# Nanobody variants against a SnoaL-like domain-containing protein

The target was a SnoaL-like domain-containing protein. Its site combined helix and strand surfaces, rich in aromatic residues and methionine, with neighbouring loops.

Target sequence: MNTQDVANQWKTMCEQGKNLECIEQLYAENIVSREMPGMPNEVTTGKQNVWNKSKAWEDSVESVHASEIGEPVVAGNFFTAKMGFDCTFKEGGRQKMEEVCVYEVKDGKITSEQYFYSMP

Starting nanobody sequence: EVQLVESGGGLVQPGGSLTLSCAASGSTIITWIMAWYRQAPGKKRELVAEILSNGSTNYMDSVKGRFTISRDNAKNSVYLQMNSLRAEDTAVYYCAAFRYGGMGLVLSHWGQGTLVTVSS

The predicted pose of the binder on its target:
């Protein structure tokens, strides 16, 4: 799979709410996941750690009111997309969130991701 | 809903010490990443110290060896011990709690802040 193929599969899975399956199928074992610079615990390494982090977040959501998965933009071995959610959390109330992520692809797998969002 | 209340700020001379406290209510903090941020007038808010749910800590370079973050899960509280204070440490200090999800989404709660002034 080239970078465009990975981006297309990524969009399809995210639109279907298959976020954990997306990690299982598209992420490299040695992935590096980076939160917005200046956030605590900024770097998470390893596919299992990223999966565990996503699972914990999904378990904290009571309901999803809206979601948006933007059309990926591909350049070389990178792609980027806008994402947004309007969710009610079991212990956080309702929050609307949006972000941009840049994904790096090697050998048909996502090897790094870097998130950007406004500080609360 | 999680609420965070900071205390312990005040006026101190250079070289002095202060202990900041952050009391959480509305939920246990045992599974959250806890952090202290600070913001001086006209400056960007910056991460000072973080403590993960497993007890691992990290500090910004300028405070390493002088500041210590700790958590007491039984008291649902987080602390920042600040020693050898300098004028550049003058800022409003904020306690924050974070839970990350997959896809870079973040749930956060912030305290109101406590003012620390270091001057002779």
């Amino acid at each position: 799979m080239n970078t465009q193929d990975v981006a297309n599969q990524w969009k399809t899975m995210c639109e279907q709410g298959k976020n954990l399956e997306c990690i299982e199928q598209l992420y490299a074992e040695n992935i590096v996941s980076r939160e917005m610079p200046g956030m605590p615990n900024e770097v998470t390494t390893g596919k299992q750690n990223v999966w565990n982090k996503s699972k914990a977040w999904e378990d904290s959501v009571e309901s999803v009111h809206a979601s948006e998965i933007g059309e990926p933009v591909v350049a070389g071995n990178f792609f980027t997309a806008k994402m947004g959610f309007d969710c009610t959390f079991k212990e956080g109330g309702r929050q609307k969130m949006e972000e941009v992520c840049v994904y790096e692809v090697k050998d048909g797998k996502i090897t790094s991701e870097q998130y950007f969002y406004s500080m609360p | 809903e999680v609420q965070l209340v900071e205390s312990g700020g005040g006026l101190v001379q250079p070289g002095g010490s202060l202990t900041l406290s952050c009391a959480a209510s509305g939920s246990t903090i045992i599974t959250w990443i806890m952090a202290w941020y600070r913001q001086a007038p006209g400056k960007k808010r910056e991460l000072v110290a973080e403590i993960l749910s497993n007890g691992s800590t990290n500090y910004m370079d300028s405070v390493k060896g002088r500041f210590t973050i700790s958590r007491d899960n039984a008291k649902n509280s987080v602390y920042l011990q600040m020693n050898s204070l300098r004028a550049e440490d003058t800022a409003v200090y904020y306690c924050a709690a974070f839970r990350y999800g997959g896809m870079g989404l973040v749930l956060s709660h912030w305290g109101q802040g406590t003012l620390v002034t270091v001057s002779s």

All structures and binding changes were computed by a predictive model, not measured. Numbering is sequential along each chain, with no antibody scheme, and residues belong to the nanobody unless assigned to the target. Each variant was built on and compared with the parent sequence, the best design at that point. CDR1, CDR2 and CDR3 denote the nanobody's binding loops.

## 1. p.Leu52Thr and p.Met103Tyr

Leu52 in CDR2 rested against target Asn41, while Met103 in CDR3 contacted target Cys14, Asn19 and Met83. The mutations were predicted to be tolerated, and the parent sequence was kept. Thr52 made no stable contact. Tyr103 retained target Asn19, Met83 and a backbone hydrogen bond to target Tyr115, suggesting that it largely substituted for methionine.

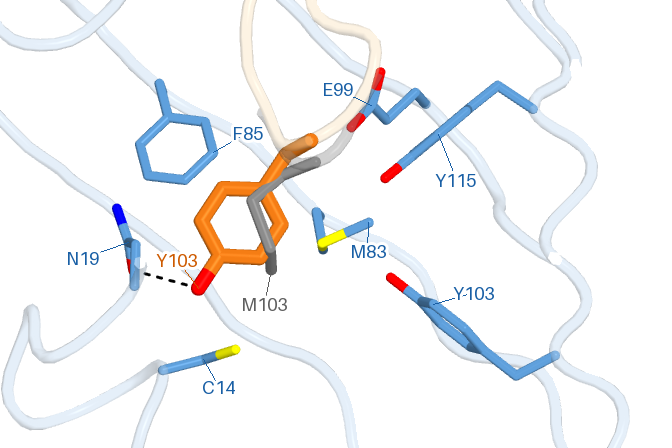
p.Met103Tyr near target Cys14, Asn19, Met83 and Tyr115, with the old side chain gray, the new one orange and target residues blue. Throughout, dashed lines are the polar contacts of just the one model drawn; the text goes by what most predictions agree on, which may be fewer bonds.

## 2. p.Ile30Ser, p.Met103Gly and p.Leu105His

Ile30 in CDR1 lacked a steady partner. In CDR3, Met103 met target Cys14, Asn19 and Met83, and Leu105 met target Trp57, Phe85, Met97 and Glu99. Predicted to be advantageous, this variant became the parent sequence. Gly103 made little contact, and His105 hydrogen-bonded to the backbone of target Glu98. Ser30, Thr28 and Thr31 gained hydrogen bonds to target Glu91, a polar network that may have outweighed the lost packing.

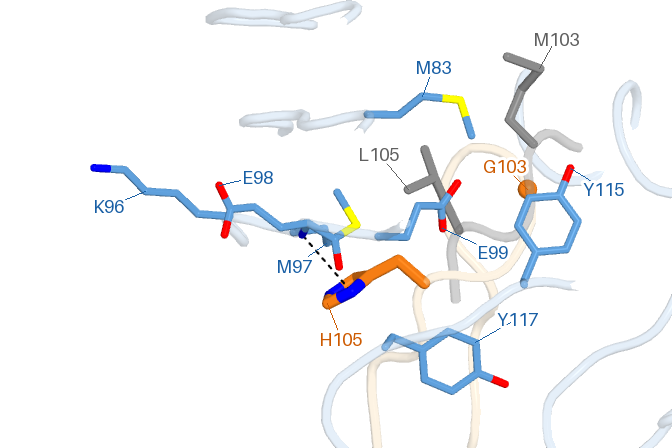
p.Leu105His and p.Met103Gly near target Met97, Glu98, Glu99 and Tyr115.

## 3. p.Thr28Val and p.Leu52Phe

Thr28 hydrogen-bonded to target Glu91, and Leu52 touched target Asn41. Replacing both was predicted to destabilize the complex severely. No reliable binding arrangement emerged, so loss of the threonine hydroxyl and crowding by phenylalanine remained only possible causes.

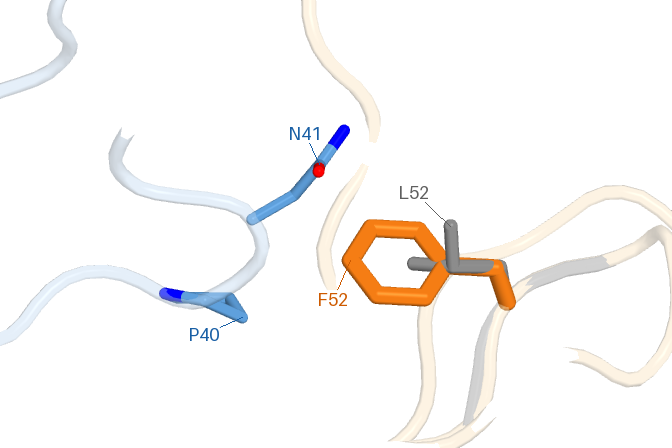
p.Leu52Phe, overlaid on the parent pose, beside target Pro40 and Asn41.

## 4. p.Ile33Ser and p.His105Leu

Ile33 in CDR1 lay against target Pro40, and His105 contacted target Met97, Glu98 and Glu99. The pair was predicted to be highly damaging, and the nanobody could not be placed confidently. Because the starting design had accommodated Leu105, lost hydrophobic cover at position 33 seemed the likelier cause.

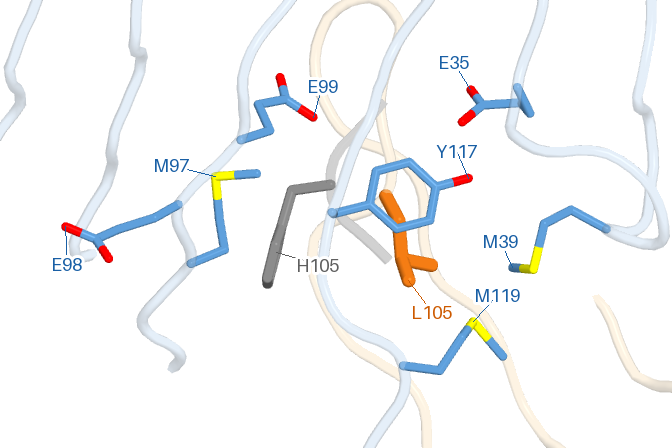
p.His105Leu near target Met97, Glu98 and Glu99.

## 5. p.Thr28Lys and p.Gly104Ile

Thr28 bonded to target Glu91, while Gly104 in CDR3 only grazed target Glu35, Glu99, Tyr115 and Tyr117. These mutations were predicted to destabilize the complex. Ile104 reached target Trp57 and Phe85, but Lys28 scarcely met target Glu91 despite their opposite charges, and Thr31 lost its packing there. The CDR1 losses may have exceeded the hydrophobic gain.

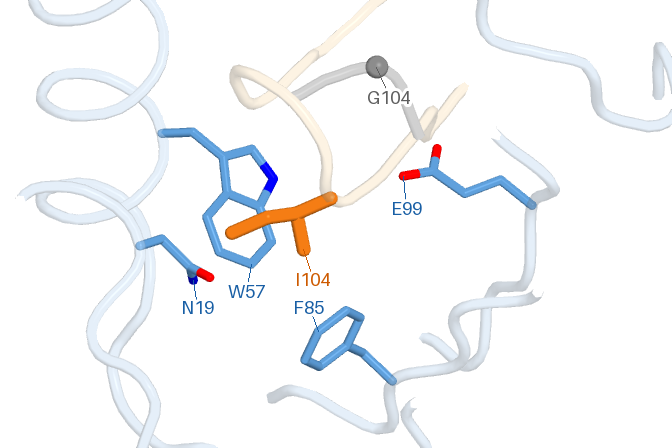
p.Gly104Ile near target Trp57, Phe85 and Glu99, with the parent overlaid on the new pose.

## 6. p.Thr28Gln and p.Gly102Glu

Thr28 engaged target Glu91, and Gly102 in CDR3 lay loosely by target Trp57, Phe85 and Glu99. The predicted effect was damaging. Glu102 hydrogen-bonded to target Asn19 but approached target Glu58, probably incurring charge repulsion. Gln28 found no steady partner, and Ser30 and Thr31 lost bonds to target Glu91.

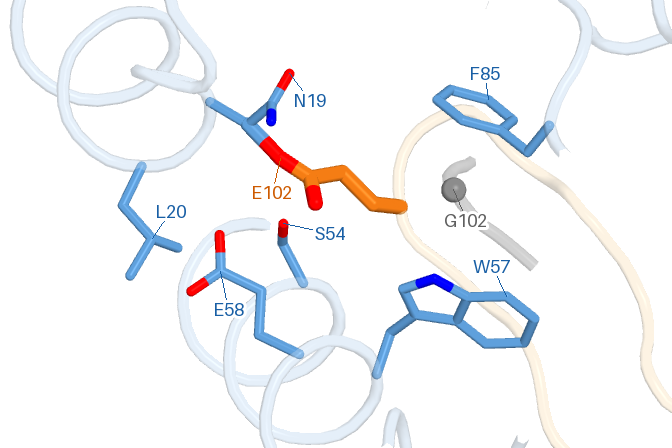
p.Gly102Glu among target Asn19, Trp57 and Glu58.

## 7. p.Thr28Arg and p.Gly101Ser

Thr28 bonded to target Glu91, whereas Gly101 in CDR3 merely brushed target Trp57 and Glu99. This variant was predicted to be damaging. Ser101 settled against target Trp57, and Arg28 bonded to target Glu91 through its backbone. Ser27, Ser30 and Thr31 lost hydrogen bonds, suggesting a disturbed CDR1 fit.

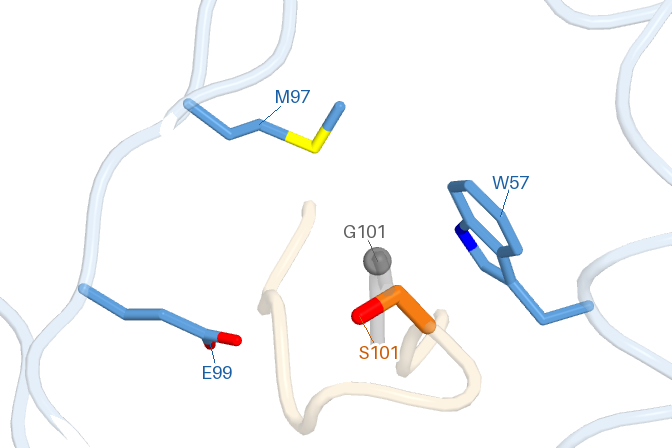
p.Gly101Ser beside target Trp57, Met97 and Glu99.

## 8. p.Ile33Val and p.Glu50Asp

Ile33 and CDR2 residue Glu50 both contacted target Pro40, and Glu50 hydrogen-bonded to the backbone of target Asn41. Shortening both was predicted to destabilize the complex. Each still touched the proline, but Asp50 lacked the hydrogen bond, plausibly because its carboxylate fell short.

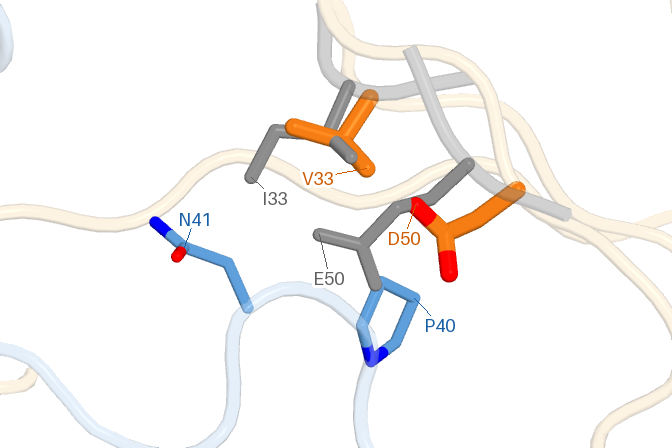
p.Glu50Asp and p.Ile33Val beside target Pro40 and Asn41.

## 9. p.Tyr100Ala and p.Val106Ile

In CDR3, Tyr100 contacted target Glu35, Met39, Pro40, Lys53 and Trp57, and Val106 touched target Met39, Tyr117 and Pro120. The mutations were predicted to be tolerated but were not carried forward. Ala100 made little contact, while Ile106 exchanged target Pro120 for Glu35. A new backbone hydrogen bond between Gly102 and target Lys53 may have helped offset the missing ring.

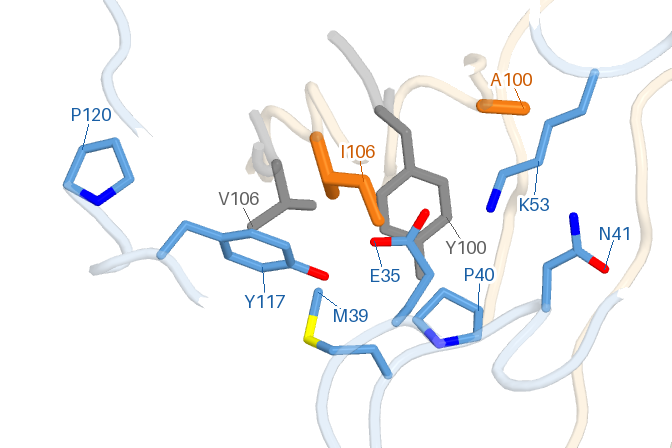
p.Val106Ile and p.Tyr100Ala near target Glu35, Met39, Lys53 and Tyr117.

## 10. p.Thr28Lys, p.Gly103Trp and p.Gly104His

Thr28 bonded to target Glu91, and both glycines skimmed target Glu99 and Tyr115. Together, the mutations were predicted to be damaging. Trp103 nestled among target Trp10, Cys14, Asn19, Cys22 and Met83, and the His104 backbone bonded to target Glu99. However, Lys28 hardly engaged, and Ser27, Ser30 and Thr31 lost hydrogen bonds, which the added packing apparently could not replace.

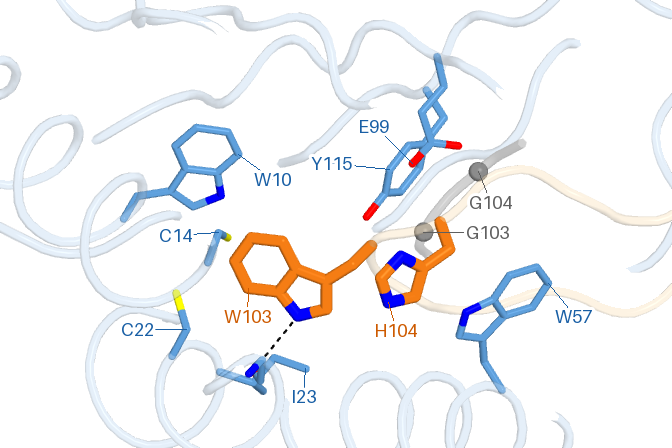
p.Gly103Trp and p.Gly104His near target Trp10, Cys14, Asn19 and Glu99.

## 11. p.Ser27Gly and p.Phe98Arg

Ser27 in CDR1 hydrogen-bonded to the backbone of target Gly92, and Phe98 in CDR3 covered target Met39 and Pro40. Strong destabilization was predicted, with no dependable pose. Placing a charge against that nonpolar patch was a plausible cause, although glycine might also have loosened CDR1.

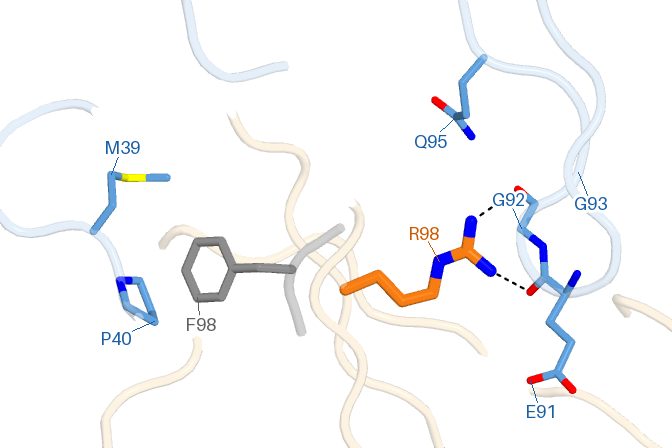
p.Phe98Arg with target Met39, Pro40 and Glu91.

## 12. p.Thr31Lys and p.Phe98Ser

Thr31 held target Glu91 through its backbone and side chain, while Phe98 lay on target Met39 and Pro40. The variant was predicted to be severely damaging. Its placement was too uncertain to assign contacts, but losing either the hydroxyl or the aromatic ring could have contributed.

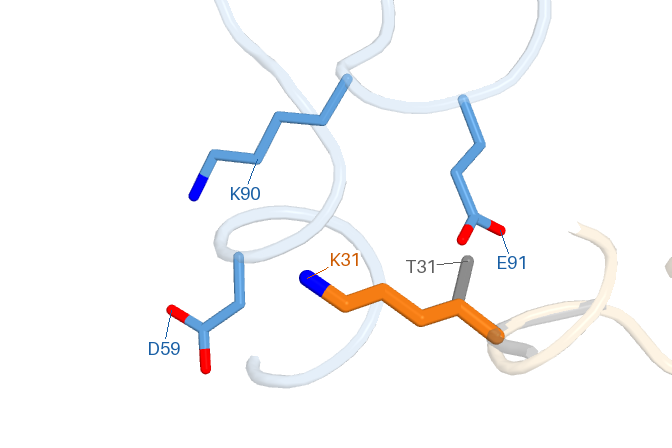
p.Thr31Lys, overlaid on the parent pose, near target Asp59, Lys90 and Glu91.

## 13. p.Thr28His and p.Tyr100Asp

Thr28 bonded to target Glu91, and Tyr100 leaned on target Glu35, Met39 and Lys53. The predicted effect was neutral, leaving the parent sequence in place. His28 stayed against target Glu91 without the hydrogen bond, and Asp100 made only glancing contacts. The other CDR1 bonds persisted, perhaps explaining the tolerance.

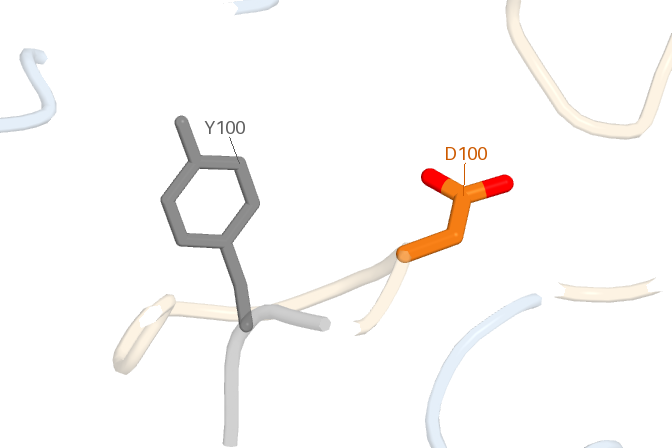
p.Tyr100Asp, with the parent overlaid on the new pose and no target residue near enough to draw.

## 14. p.Ser30His, p.Thr31Arg and p.Gly104Tyr

Ser30 and Thr31 hydrogen-bonded to target Glu91, whereas Gly104 had only marginal contacts. This combination was predicted to destabilize the complex. Tyr104 engaged target Asn19, Trp57 and Phe85, but His30 and Arg31 had no stable partners, and Ser27 and Thr28 lost their bonds. The larger CDR1 residues probably fitted poorly around the target glutamate.

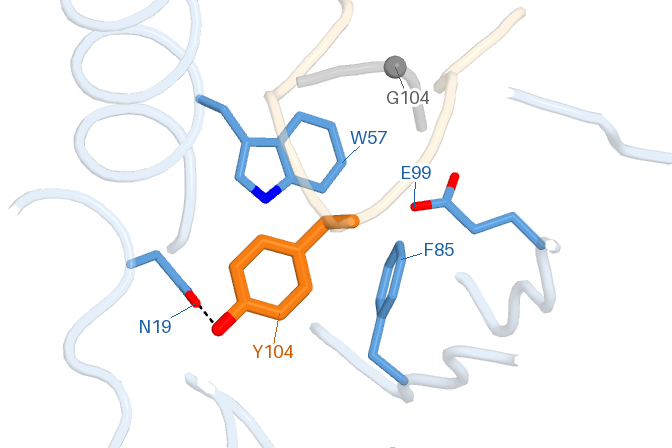
p.Gly104Tyr near target Asn19, Trp57 and Phe85, with the parent overlaid on the new pose.

## 15. p.Trp32Phe and p.His105Val

Trp32 in CDR1 abutted target Glu91, and His105 contacted target Met97, Glu98 and Glu99. The mutations were predicted to stabilize the complex, and both entered the parent sequence. Phe32 preserved the glutamate contact, while Val105 lay against target Glu35 and Met39, bonding to the former through its backbone. Smaller side chains may have fitted more easily, though neither was tested alone. Arg99 in CDR3 lost its salt bridge to target Glu91, which therefore appeared dispensable.

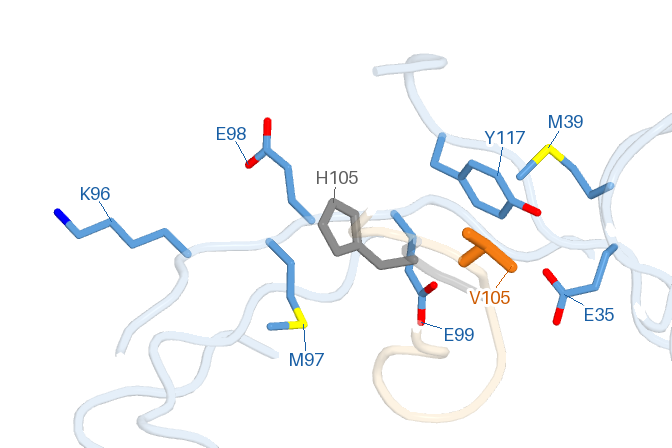
p.His105Val among target Glu35, Met39, Met97 and Glu99.

## 16. p.Thr31Asn and p.Arg99Lys

Thr31 hydrogen-bonded to target Glu91, while Arg99 bonded to that residue's backbone and touched target Phe89. These chemically conservative mutations were predicted to be highly damaging. Both new residues made only faint contact, and Thr28, Ser30 and Phe32 lost interactions with target Glu91. This region seemed to depend on side-chain shape as well as polarity or charge.

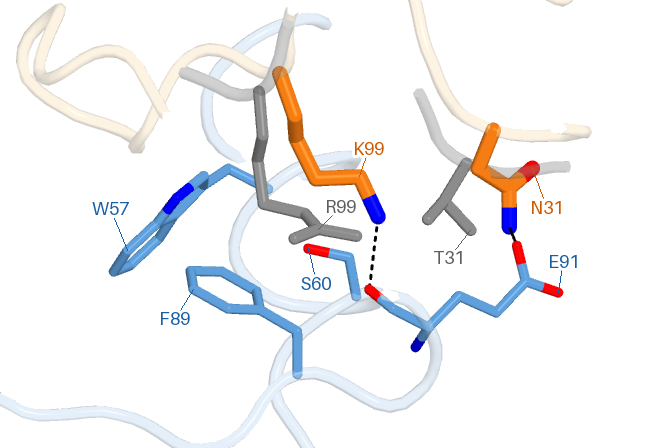
p.Arg99Lys and p.Thr31Asn near target Ser60, Phe89 and Glu91.

## 17. p.Thr31Leu, p.Phe32Tyr and p.Ser108Met

Thr31 and Phe32 contacted target Glu91, and Ser108 in CDR3 touched target Pro120. A large destabilization was predicted. Met108 added contact with target Met119, but Leu31 and Tyr32 scarcely reached target Glu91, and neighbouring CDR1 bonds disappeared. Leucine's inability to replace the threonine hydroxyl probably contributed.

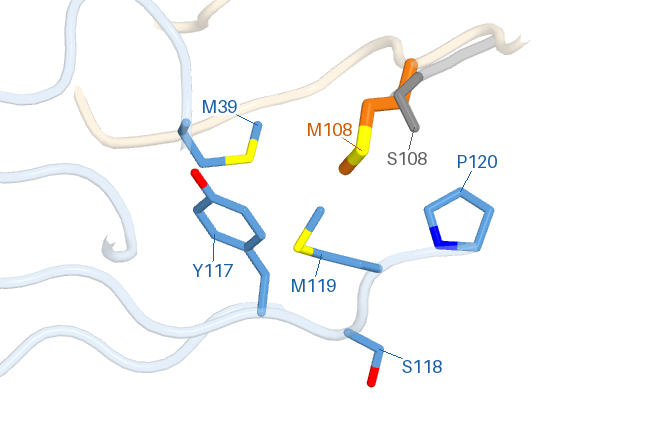
p.Ser108Met beside target Met119 and Pro120.

## 18. p.Gly102Tyr and p.Val105Leu

Gly102 only brushed target Trp57, while Val105 contacted target Glu35 and Met39. This variant was predicted to be advantageous and became the parent sequence. Tyr102 packed among target Cys14, Asn19, Trp57, Met83 and Phe85 and hydrogen-bonded to that asparagine. Leu105 made little contact, so filling this largely hydrophobic pocket with a polar-tipped ring plausibly helped, although the mutations were not separated.

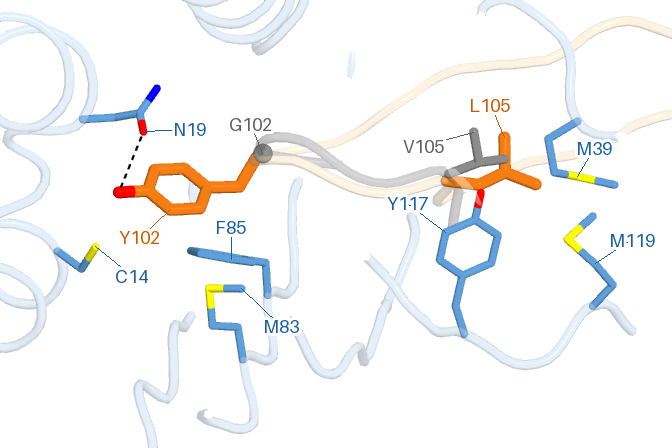
p.Val105Leu and p.Gly102Tyr near target Cys14, Asn19, Met39, Met83 and Phe85.

## Final design and target preferences

The best design overall was variant 18: EVQLVESGGGLVQPGGSLTLSCAASGSTISTFIMAWYRQAPGKKRELVAEILSNGSTNYMDSVKGRFTISRDNAKNSVYLQMNSLRAEDTAVYYCAAFRYGYGGLVLSHWGQGTLVTVSS

It carried p.Ile30Ser, p.Trp32Phe, p.Gly102Tyr and p.Met103Gly, with position 105 back at leucine. Its predicted binding was far better than that of the starting design, and its interface was modelled confidently.

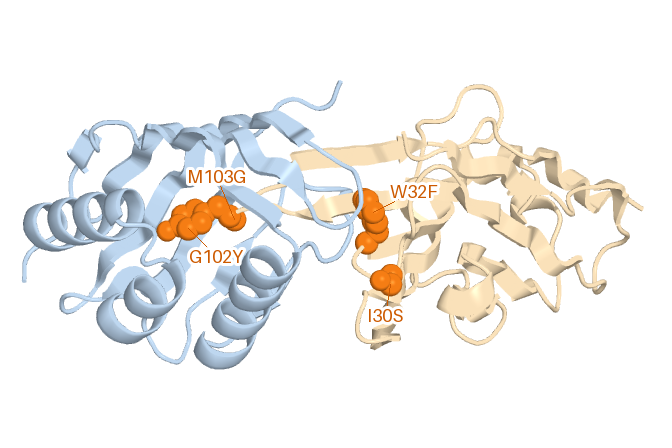
The final complex, with the target pale blue, the nanobody pale orange and side chains differing from the start as orange spheres.

Because every variant combined mutations, individual preferences remained inferences. The predictions favored small hydroxyl-bearing residues at positions 28, 30 and 31 around target Glu91, supported by Ser27, Phe32 and Arg99. At target Pro40 and Asn41, they favored hydrophobic Ile33 and Phe98, together with the reach of Glu50. In CDR3, they favored Tyr102 in the pocket lined by target Trp57, Met83 and Phe85, flanked by glycines at 101, 103 and 104. Positions 100 and 105 accepted varied side chains.

The predictions disfavored variants that replaced Thr31, shortened Ile33 or Glu50, made position 98 polar or charged, placed an acid at 102, or enlarged Gly104. Above all, they favored adding CDR3 packing only while the CDR1 hydrogen-bond network around target Glu91 was preserved.